# Interface replacements in an antibody Fv against ribonuclease VapC

The binder covered a surface of Coriobacteriaceae ribonuclease VapC formed by a helix near the C-terminus, its flanking loops and one side of an earlier helix. All structures and binding effects described here were computed rather than measured.

Target sequence: MGNAPSLLLDTNVWVDLYDGNRPLHLRAQALLTRAIERDAAIFYAVPTLKDLYYLLSRSLKHRARAEHESLRKEDAVSAESIAWACVENMQDIAAPVAVDLSDVWLAGTYRELHRDFEDNLVAAAATRCGADILVTNDEQFLRHCPVRAMDVADTLAYLGLSAYR

Starting Fv: VH: QVQLVQSGAEVKKPGASVKVSCKAFGYTFTIYVLHWVRQAPGQGLEWVGWILPDLGETRYAQKFQGRVTMTRDTSISTAYMELSRLRSDDTAVYYCARIEDPDIPGLASWGQGTMVTVSS VL: DIQMTQSPSSVSASVGDRVTIACQASQYIQNELNWYQQRPGKAPQLLIYKASNLQSGVPSRFSGSGSGTDFTLTINSLQPEDFATYYCQQNYTMRGTFGGGTKLEIK

The two are predicted to dock like this:
């Protein structure tokens, strides 16, 4: 009996979870399932909601244009409605981490190790909430992350090791 | 009472392939990741990779990427490691291993090892 | 991948001596460092996990310390059964790499 692990998921993992056409979709679903089975806390940095909405709605509109040779009004409304639903579901299944100016300052202290501002804000959120693992599939972020980070495959293995009853 | 029992020693020629098995006893095979670690004669321990039997997810050390394949058969609680295009420097004892407990992340349970000898 | 550097590669000591073995990680690994003992012809045995926690059944003469990048295994008052090879391993990632080993030989 140990403490339930806590995870903060980067944008690319959330997009994989909600976009069934992405190569890593099934892995993201498996991660969510395993995390729920382990009663693992799942966090996100609040700005990730904005990124998810934008990326999903854009992807759906792009697909509609490809399928219908134009973006019809009903396709745009449908894409936006689906993106809203995903954002709402994300809020239902995971806990937000607020991001303010103190996180910008903390992100700044990471700059010598990793130059990506957006990644460093996510790392600052992981630090603020005390996440055990920051989960990301970004290889550069994994290589130069100021906090303990794993990709989805490694996180699946971690969850199967540390708290599976 | 966790027990990992490995297949017997193998002698292979360069260029061939070898498949080592690791049969698990005393725990739920599908939910524990299984690591493979090798040791050349007189040398140190070298991590080869892991398999999570539930989904068949794997991860390999960069050195072995493209030559190693890890699989499993969940119906008989057995994991496999196959190494192809064998070279003489692949001669080693190959171990399977797992953690004992989520709170103890070290490899506490080891198979007996499988000697693989690659010679012409 | 994270490289683990052990030193010394071998050490000669007498029963009753105190021996210290060092392990250095190529990057920060918190306390996610394990130590193993391996006797000739045998599989490795876990001694210490998370840098300083003794595995069940391990004598109290073994101790581990360190965090970040620099770690130490100490054996106080060596016994005849302690002459073996010792390995460190990081599990900060799921790609748990090992140090090169330290062979402890009787003087």
């Amino acid at each position: 009996m140990g403490n339930a692990p806590s995870l903060l998921l980067d944008t690319n993992v959330w997009v994989d979870l909600y976009d069934g056409n992405r190569p890593l979709h099934l892995r993201a679903q498996a991660l969510l399932t395993r995390a729920i089975e382990r009663d693992a806390a799942i966090f996100y940095a609040v700005p990730t909601l904005k990124d998810l909405y934008y990326l999903l709605s854009r992807s759906l509109k792009h697909r509609a244009r490809a399928e219908h040779e134009s973006l019809r009004k009903e396709d745009a409304v449908s894409a936006e409605s689906i993106a809203w639903a995903c954002v709402e579901n994300m809020q239902d299944i995971a806990a937000p981490v607020a991001v303010d100016l103190s996180d910008v300052w903390l992100a700044g202290t990471y700059r010598e190790l990793h130059r990506d501002f957006e990644d460093n804000l996510v790392a600052a959120a992981a630090t603020r909430c005390g996440a055990d693992i920051l989960v990301t599939n970004d290889e550069q972020f994994l290589r130069h992350c100021p906090v303990r980070a794993m990709d989805v495959a490694d996180t699946l293995a971690y969850l199967g090791l540390s708290a599976y009853r | 009472q966790v027990q990992l029992v490995q297949s017997g020693a193998e002698v292979k020629k360069p260029g061939a392939s070898v498949k080592v098995s690791c049969k698990a006893f005393g725990y739920t095979f599908t939910i524990y990741v299984l690591h493979w670690v090798r040791q050349a004669p007189g040398q140190g321990l070298e991590w080869v990779g892991w398999i999570l039997p539930d989904l068949g997810e794997t991860r390999y050390a960069q050195k072995f990427q493209g030559r190693v394949t890890m699989t499993r058969d969940t119906s008989i609680s057995t994991a496999y490691m196959e190494l192809s295009r064998l070279r003489s420097d692949d001669t080693a004892v190959y171990y399977c291993a797992r953690i004992e407990d989520p709170d103890i992340p070290g490899l506490a349970s080891w198979g007996q090892g499988t000697m693989v000898t690659v010679s012409s | 991948d994270i490289q683990m550097t052990q030193s010394p590669s071998s050490v000669s000591a007498s029963v009753g001596d105190r021996v210290t073995i060092a392990c250095q990680a190529s990057q920060y690994i918190q306390n996610e460092l394990n130590w193993y003992q391996q006797r000739p012809g045998k599989a490795p045995q876990l001694l210490i996990y998370k840098a300083s926690n003794l595995q069940s059944g391990v004598p109290s003469r073994f101790s581990g310390s360190g965090s970040g990048t620099d770690f130490t295994l100490t054996i106080n008052s060596l016994q005849p059964e302690d002459f073996a090879t010792y390995y460190c391993q990081q599990n900060y990632t799921m790609r748990g790499t090992f140090g090169g080993g330290t062979k402890l030989e009787i003087k």

Binder residues are marked HC (heavy chain) or LC (light chain), and unmarked residues belong to the target. Numbering is sequential along each chain and follows no antibody scheme. Each mutant was built on and compared with the reference, the best design up to that point.

## HC P102I + LC N91S

Predicted binding stayed put with HC P102I + LC N91S. In CDR-H3, the proline had rested against target L161, S162 and A163, whereas isoleucine lay against P5 and Y158, perhaps an even trade. LC S91 kept the hydrogen bond to R148, which used the binder's backbone. The starting design remained the reference.

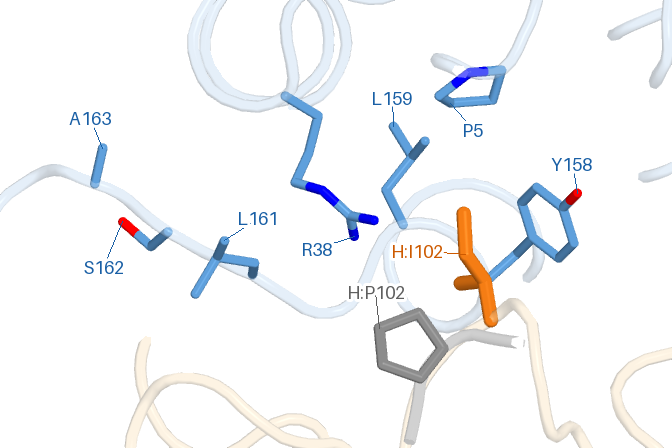
HC P102I near target P5, Y158 and L161, with the old side chain gray, the new one orange and target residues blue. Here and below, any dashes link polar atoms that lie close in one sampled model; the description keeps to bonds found in a majority of the models.

## HC I31L + HC P102R

Given HC I31L + HC P102R, the binder was predicted to bind better. HC 31 exchanged packing on Y164 for glancing contact with R38 and G160. HC R102 reached P5 and Y158 while retaining L161, so its long side chain may have covered this nonpolar patch more fully, although neither replacement was tested alone. Both were carried forward.

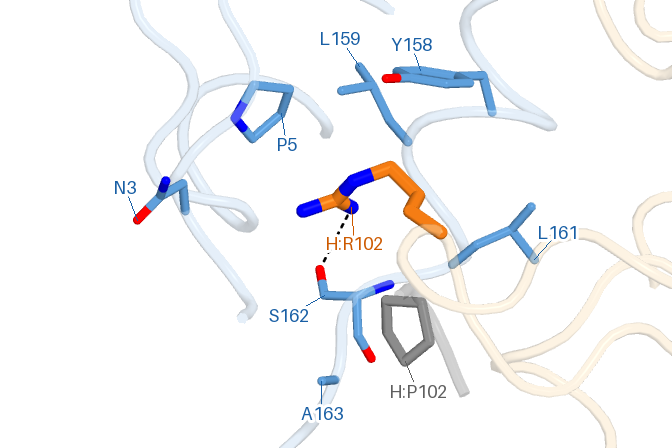
HC P102R beside target P5, Y158 and L161.

## HC R59N + HC D103S + LC E32Y

Modelled binding after HC R59N + HC D103S + LC E32Y was worse than that of the reference. In CDR-H2, HC R59 had formed salt bridges with D151 and D154, which the short, neutral asparagine could not reproduce. LC Y32 still lay against R148 but without charge pairing, and HC S103 lost a hydrogen bond to the G2 backbone. The missing salt bridges were a plausible cause.

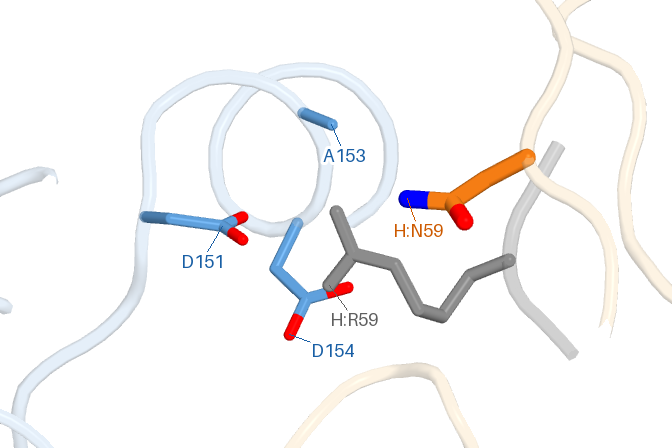
HC R59N facing target D151, A153 and D154.

## HC L31K + HC R59H + HC R102V

Under HC L31K + HC R59H + HC R102V, computed binding was worse. HC H59 only grazed the aspartates that arginine had bridged, and HC V102 kept Y158 and L161 but lost P5. HC K31 gained packing on Y164, apparently too little to compensate.

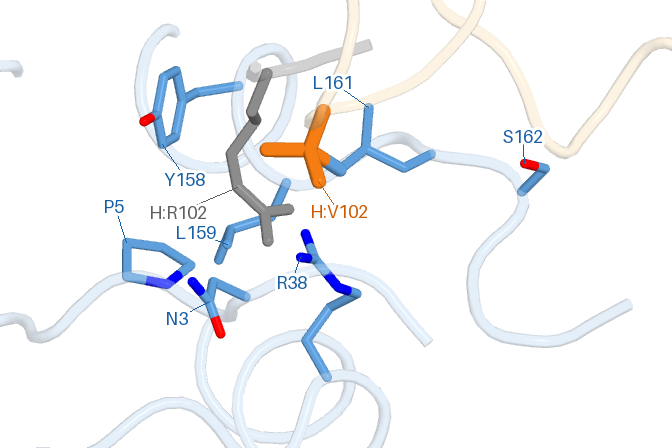
HC R102V with target P5, Y158 and L161.

## HC I99V + HC D101L + LC R95H

For HC I99V + HC D101L + LC R95H, the predicted effect was neutral, and the reference stood. HC V99 retained L161, while HC L101 packed against Y164 and R165, where aspartate had only skimmed L161 and S162. LC H95 replaced salt bridges to D151 and D154 with a hydrogen bond to D154. Gains along the target's tail, including a salt bridge from HC E100 to R165, may have offset that loss.

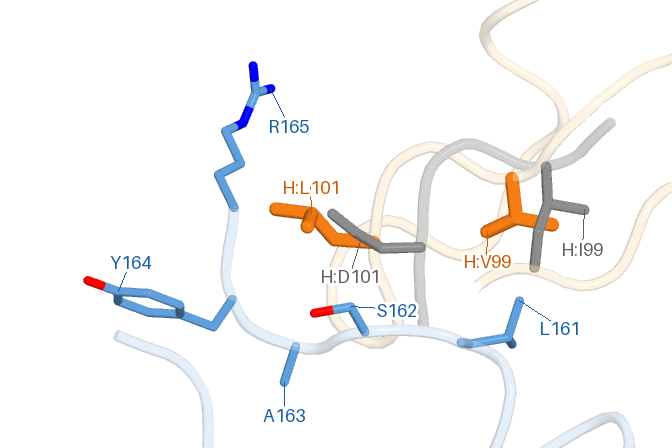
HC D101L and HC I99V along target L161 to R165.

## LC N91S + LC G96L

With LC N91S + LC G96L introduced, predicted affinity rose. The contacts did not explain this: LC 91 kept its backbone hydrogen bond to R148, and LC 96 had no stable target contact before or after. Replacing a flexible glycine might have steadied CDR-L3, but that was conjecture. This mutant became the reference.

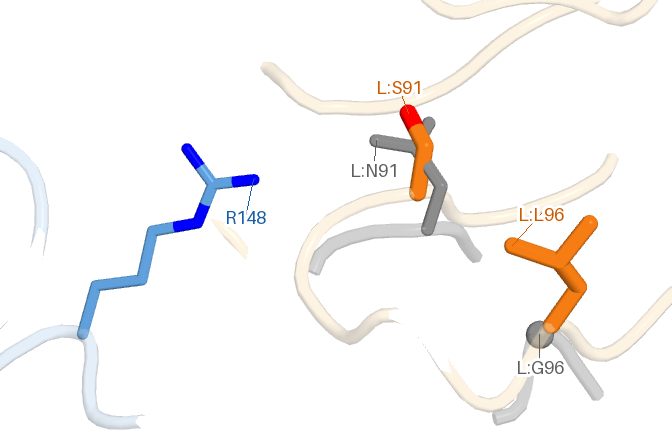
LC N91S and LC G96L with target R148.

## HC R59T + LC Y92N

Predicted binding went down with HC R59T + LC Y92N. Threonine lost the salt bridges to D151 and D154, as asparagine and histidine had. LC N92 preserved its backbone hydrogen bond to R148 but lacked the tyrosine's packing and its bond to the R148 backbone. Either loss could have contributed.

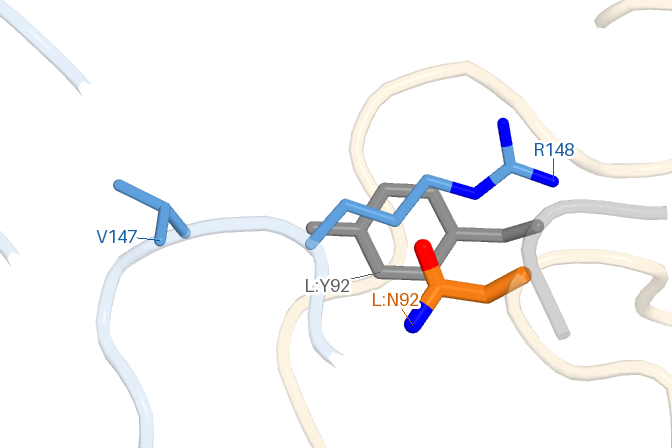
LC Y92N next to target V147 and R148.

## HC L31D + HC R102I + HC L107F

Given HC L31D + HC R102I + HC L107F, the binder was expected to bind about as well as the reference, which was retained. HC I102 covered P5, Y158 and L161 as arginine had, suggesting that nonpolar contact mattered more there than charge. HC D31 gained a backbone hydrogen bond to R38, and neither residue at HC 107 engaged the target consistently.

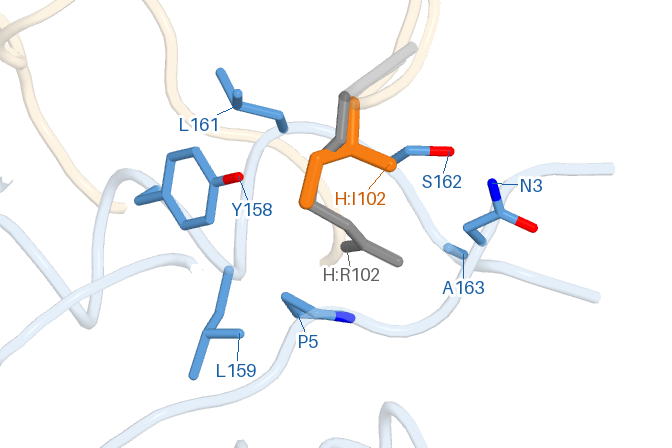
HC R102I among target P5, Y158 and L161.

## HC D54S + HC D101G

Computed binding after HC D54S + HC D101G was far worse than that of the reference. Serine removed the salt bridge from HC 54 to R34. HC 101 had only marginal contact in either form, although glycine may have loosened CDR-H3. LC R95 also lost its salt bridges to D151 and D154, so the disturbance extended beyond the replaced positions.

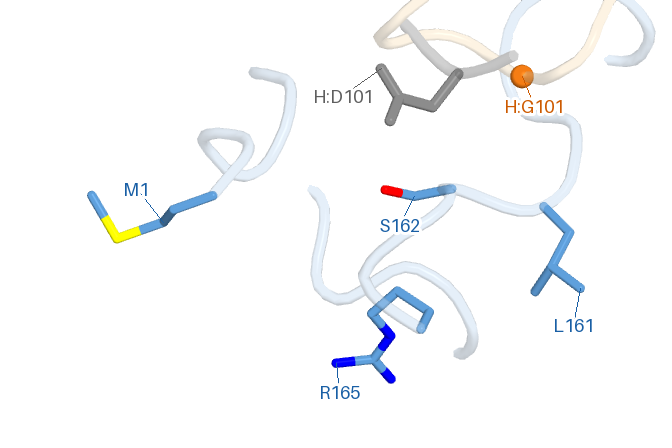
HC D101G near target L161, S162 and R165.

## HC W50R + HC E57I + HC R59K

Under HC W50R + HC E57I + HC R59K, modelled binding was far worse. The tryptophan's packing across A153, D154 and A157 gave way to a salt bridge with D154. HC I57 touched R27 but could not pair with its charge. HC K59 kept the bridges to D151 and D154, while LC R95 lost them. Positive charge may have become crowded around these aspartates as the helix lost its aromatic cover.

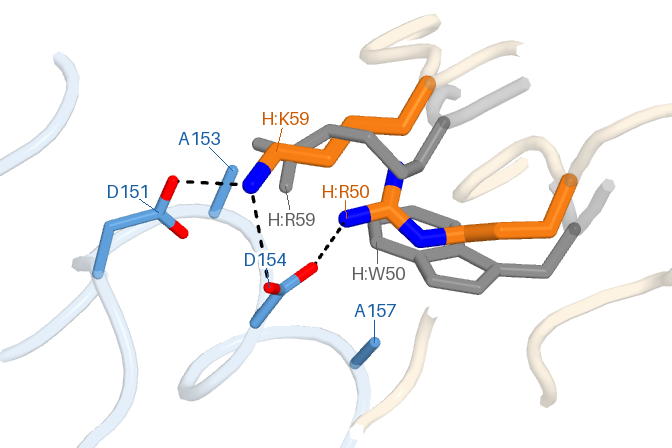
HC R59K and HC W50R facing target D151, A153, D154 and A157.

## HC I99L + LC Y92L

For HC I99L + LC Y92L, the prediction was strongly unfavorable. HC L99 still contacted L161, and LC L92 kept its packing and backbone bond with R148, but the tyrosine's hydrogen bond to the R148 backbone disappeared. Packing of LC E32 on R148 and HC R102 on P5 was also lost. Together with LC Y92N, this suggested a preference for tyrosine, though altered branching at HC 99 could have contributed.

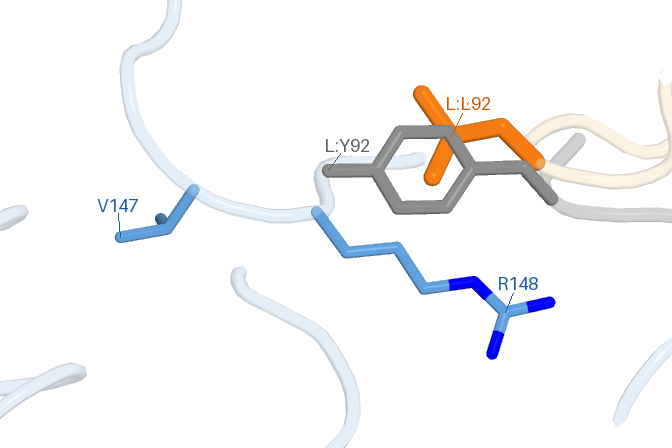
LC Y92L beside target V147 and R148.

## HC L52F + HC D103P + LC E32D

With HC L52F + HC D103P + LC E32D introduced, predicted affinity fell sharply. The complex could not be modelled reliably, leaving the new contacts unknown. In the reference, HC L52 sat against L156 and A157, and LC E32 paired with R148. A bulkier ring or a shorter acid might have fitted these sites poorly.

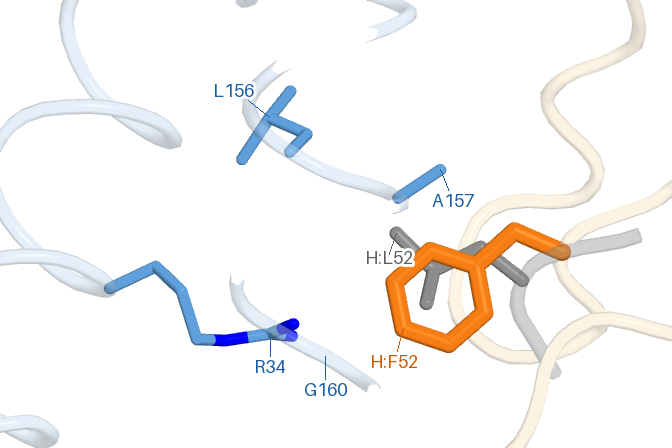
HC L52F with target R34, L156, A157 and G160.

## HC E57D + HC E100D + HC D103P

Predicted binding stayed level with HC E57D + HC E100D + HC D103P, and the reference was kept. HC D57 preserved the salt bridge to R27, and HC 100 still lacked a stable contact. HC P103 met R38, whereas aspartate had brushed the target's N-terminus. The binder shifted, and HC R102 lost P5 and Y158. Tolerance of proline here suggested that it alone did not explain the preceding drop.

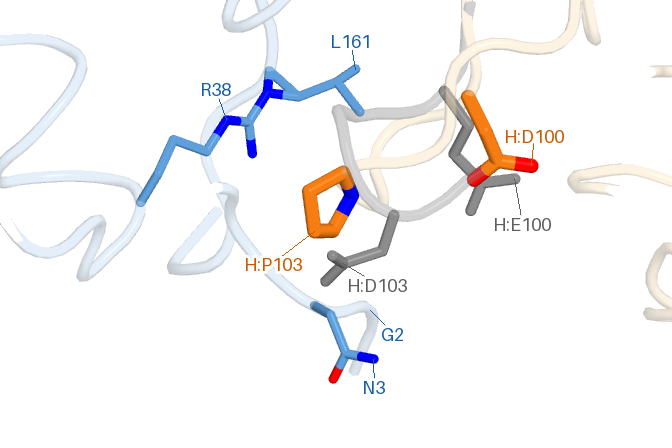
HC D103P and HC E100D near target G2, N3, R38 and L161, with the old binder laid onto the new pose.

## HC L31I + HC Y32H + HC D101S

Under HC L31I + HC Y32H + HC D101S, computed binding was better. HC 31 returned to isoleucine and remained peripheral. HC H32 hydrogen-bonded to S162, and both it and HC S101 packed against that residue, where their predecessors had made only slight target contact. Main-chain hydrogen bonds also formed from HC V33 to G160 and from HC R102 to S162. The smaller side chains may have let this target loop settle closer. All these replacements were retained.

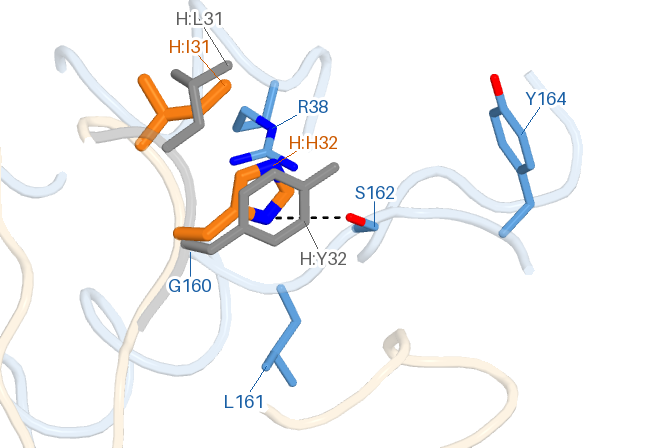
HC Y32H and HC L31I near target R38, G160, L161 and S162.

## The resulting design and what the target favors

The best design carried HC Y32H + HC D101S + HC P102R + LC N91S + LC G96L. It was predicted to bind far better than the start, and its interface was modelled with confidence.

Final Fv: VH: QVQLVQSGAEVKKPGASVKVSCKAFGYTFTIHVLHWVRQAPGQGLEWVGWILPDLGETRYAQKFQGRVTMTRDTSISTAYMELSRLRSDDTAVYYCARIESRDIPGLASWGQGTMVTVSS VL: DIQMTQSPSSVSASVGDRVTIACQASQYIQNELNWYQQRPGKAPQLLIYKASNLQSGVPSRFSGSGSGTDFTLTINSLQPEDFATYYCQQSYTMRLTFGGGTKLEIK

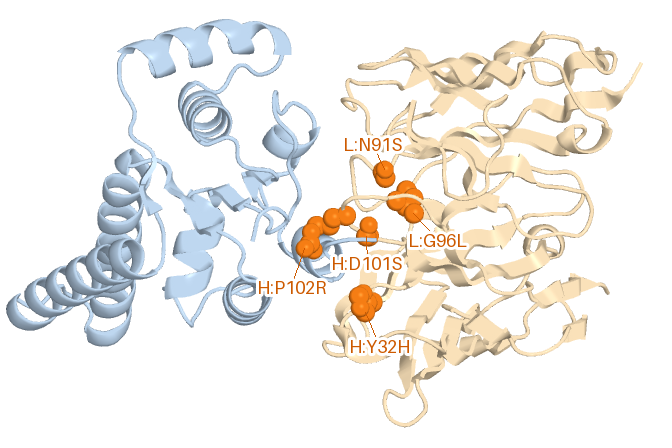
The whole final complex, with the target pale blue, the binder pale orange and side chains differing from the start as orange spheres.

Because replacements were always combined, preferences at single positions remained inferences. The predictions favored complementary charges: arginine at HC 59 and LC 95 facing D151 and D154, and acids at HC 54, HC 57 and LC 32 facing R34, R27 and R148, respectively. Either acid appeared acceptable at HC 57, and histidine at LC 95 was tolerated alongside gains elsewhere.

They also favored nonpolar cover over the stretch from M150 to L161, supplied by HC V33, HC W50, HC L52, HC I99 and LC M94, with tyrosine at LC 92 against R148. Arginine or isoleucine at HC 102 suited the patch of P5, Y158 and L161, and compact polar residues at HC 32 and HC 101 suited S162. LC S91 with LC L96 was favored for reasons the contacts did not reveal.

The predictions disfavored combinations that removed the charge at HC 54 or HC 59, replaced the aromatic ring at HC 50 or LC 92, or enlarged HC 52 while shortening LC 32.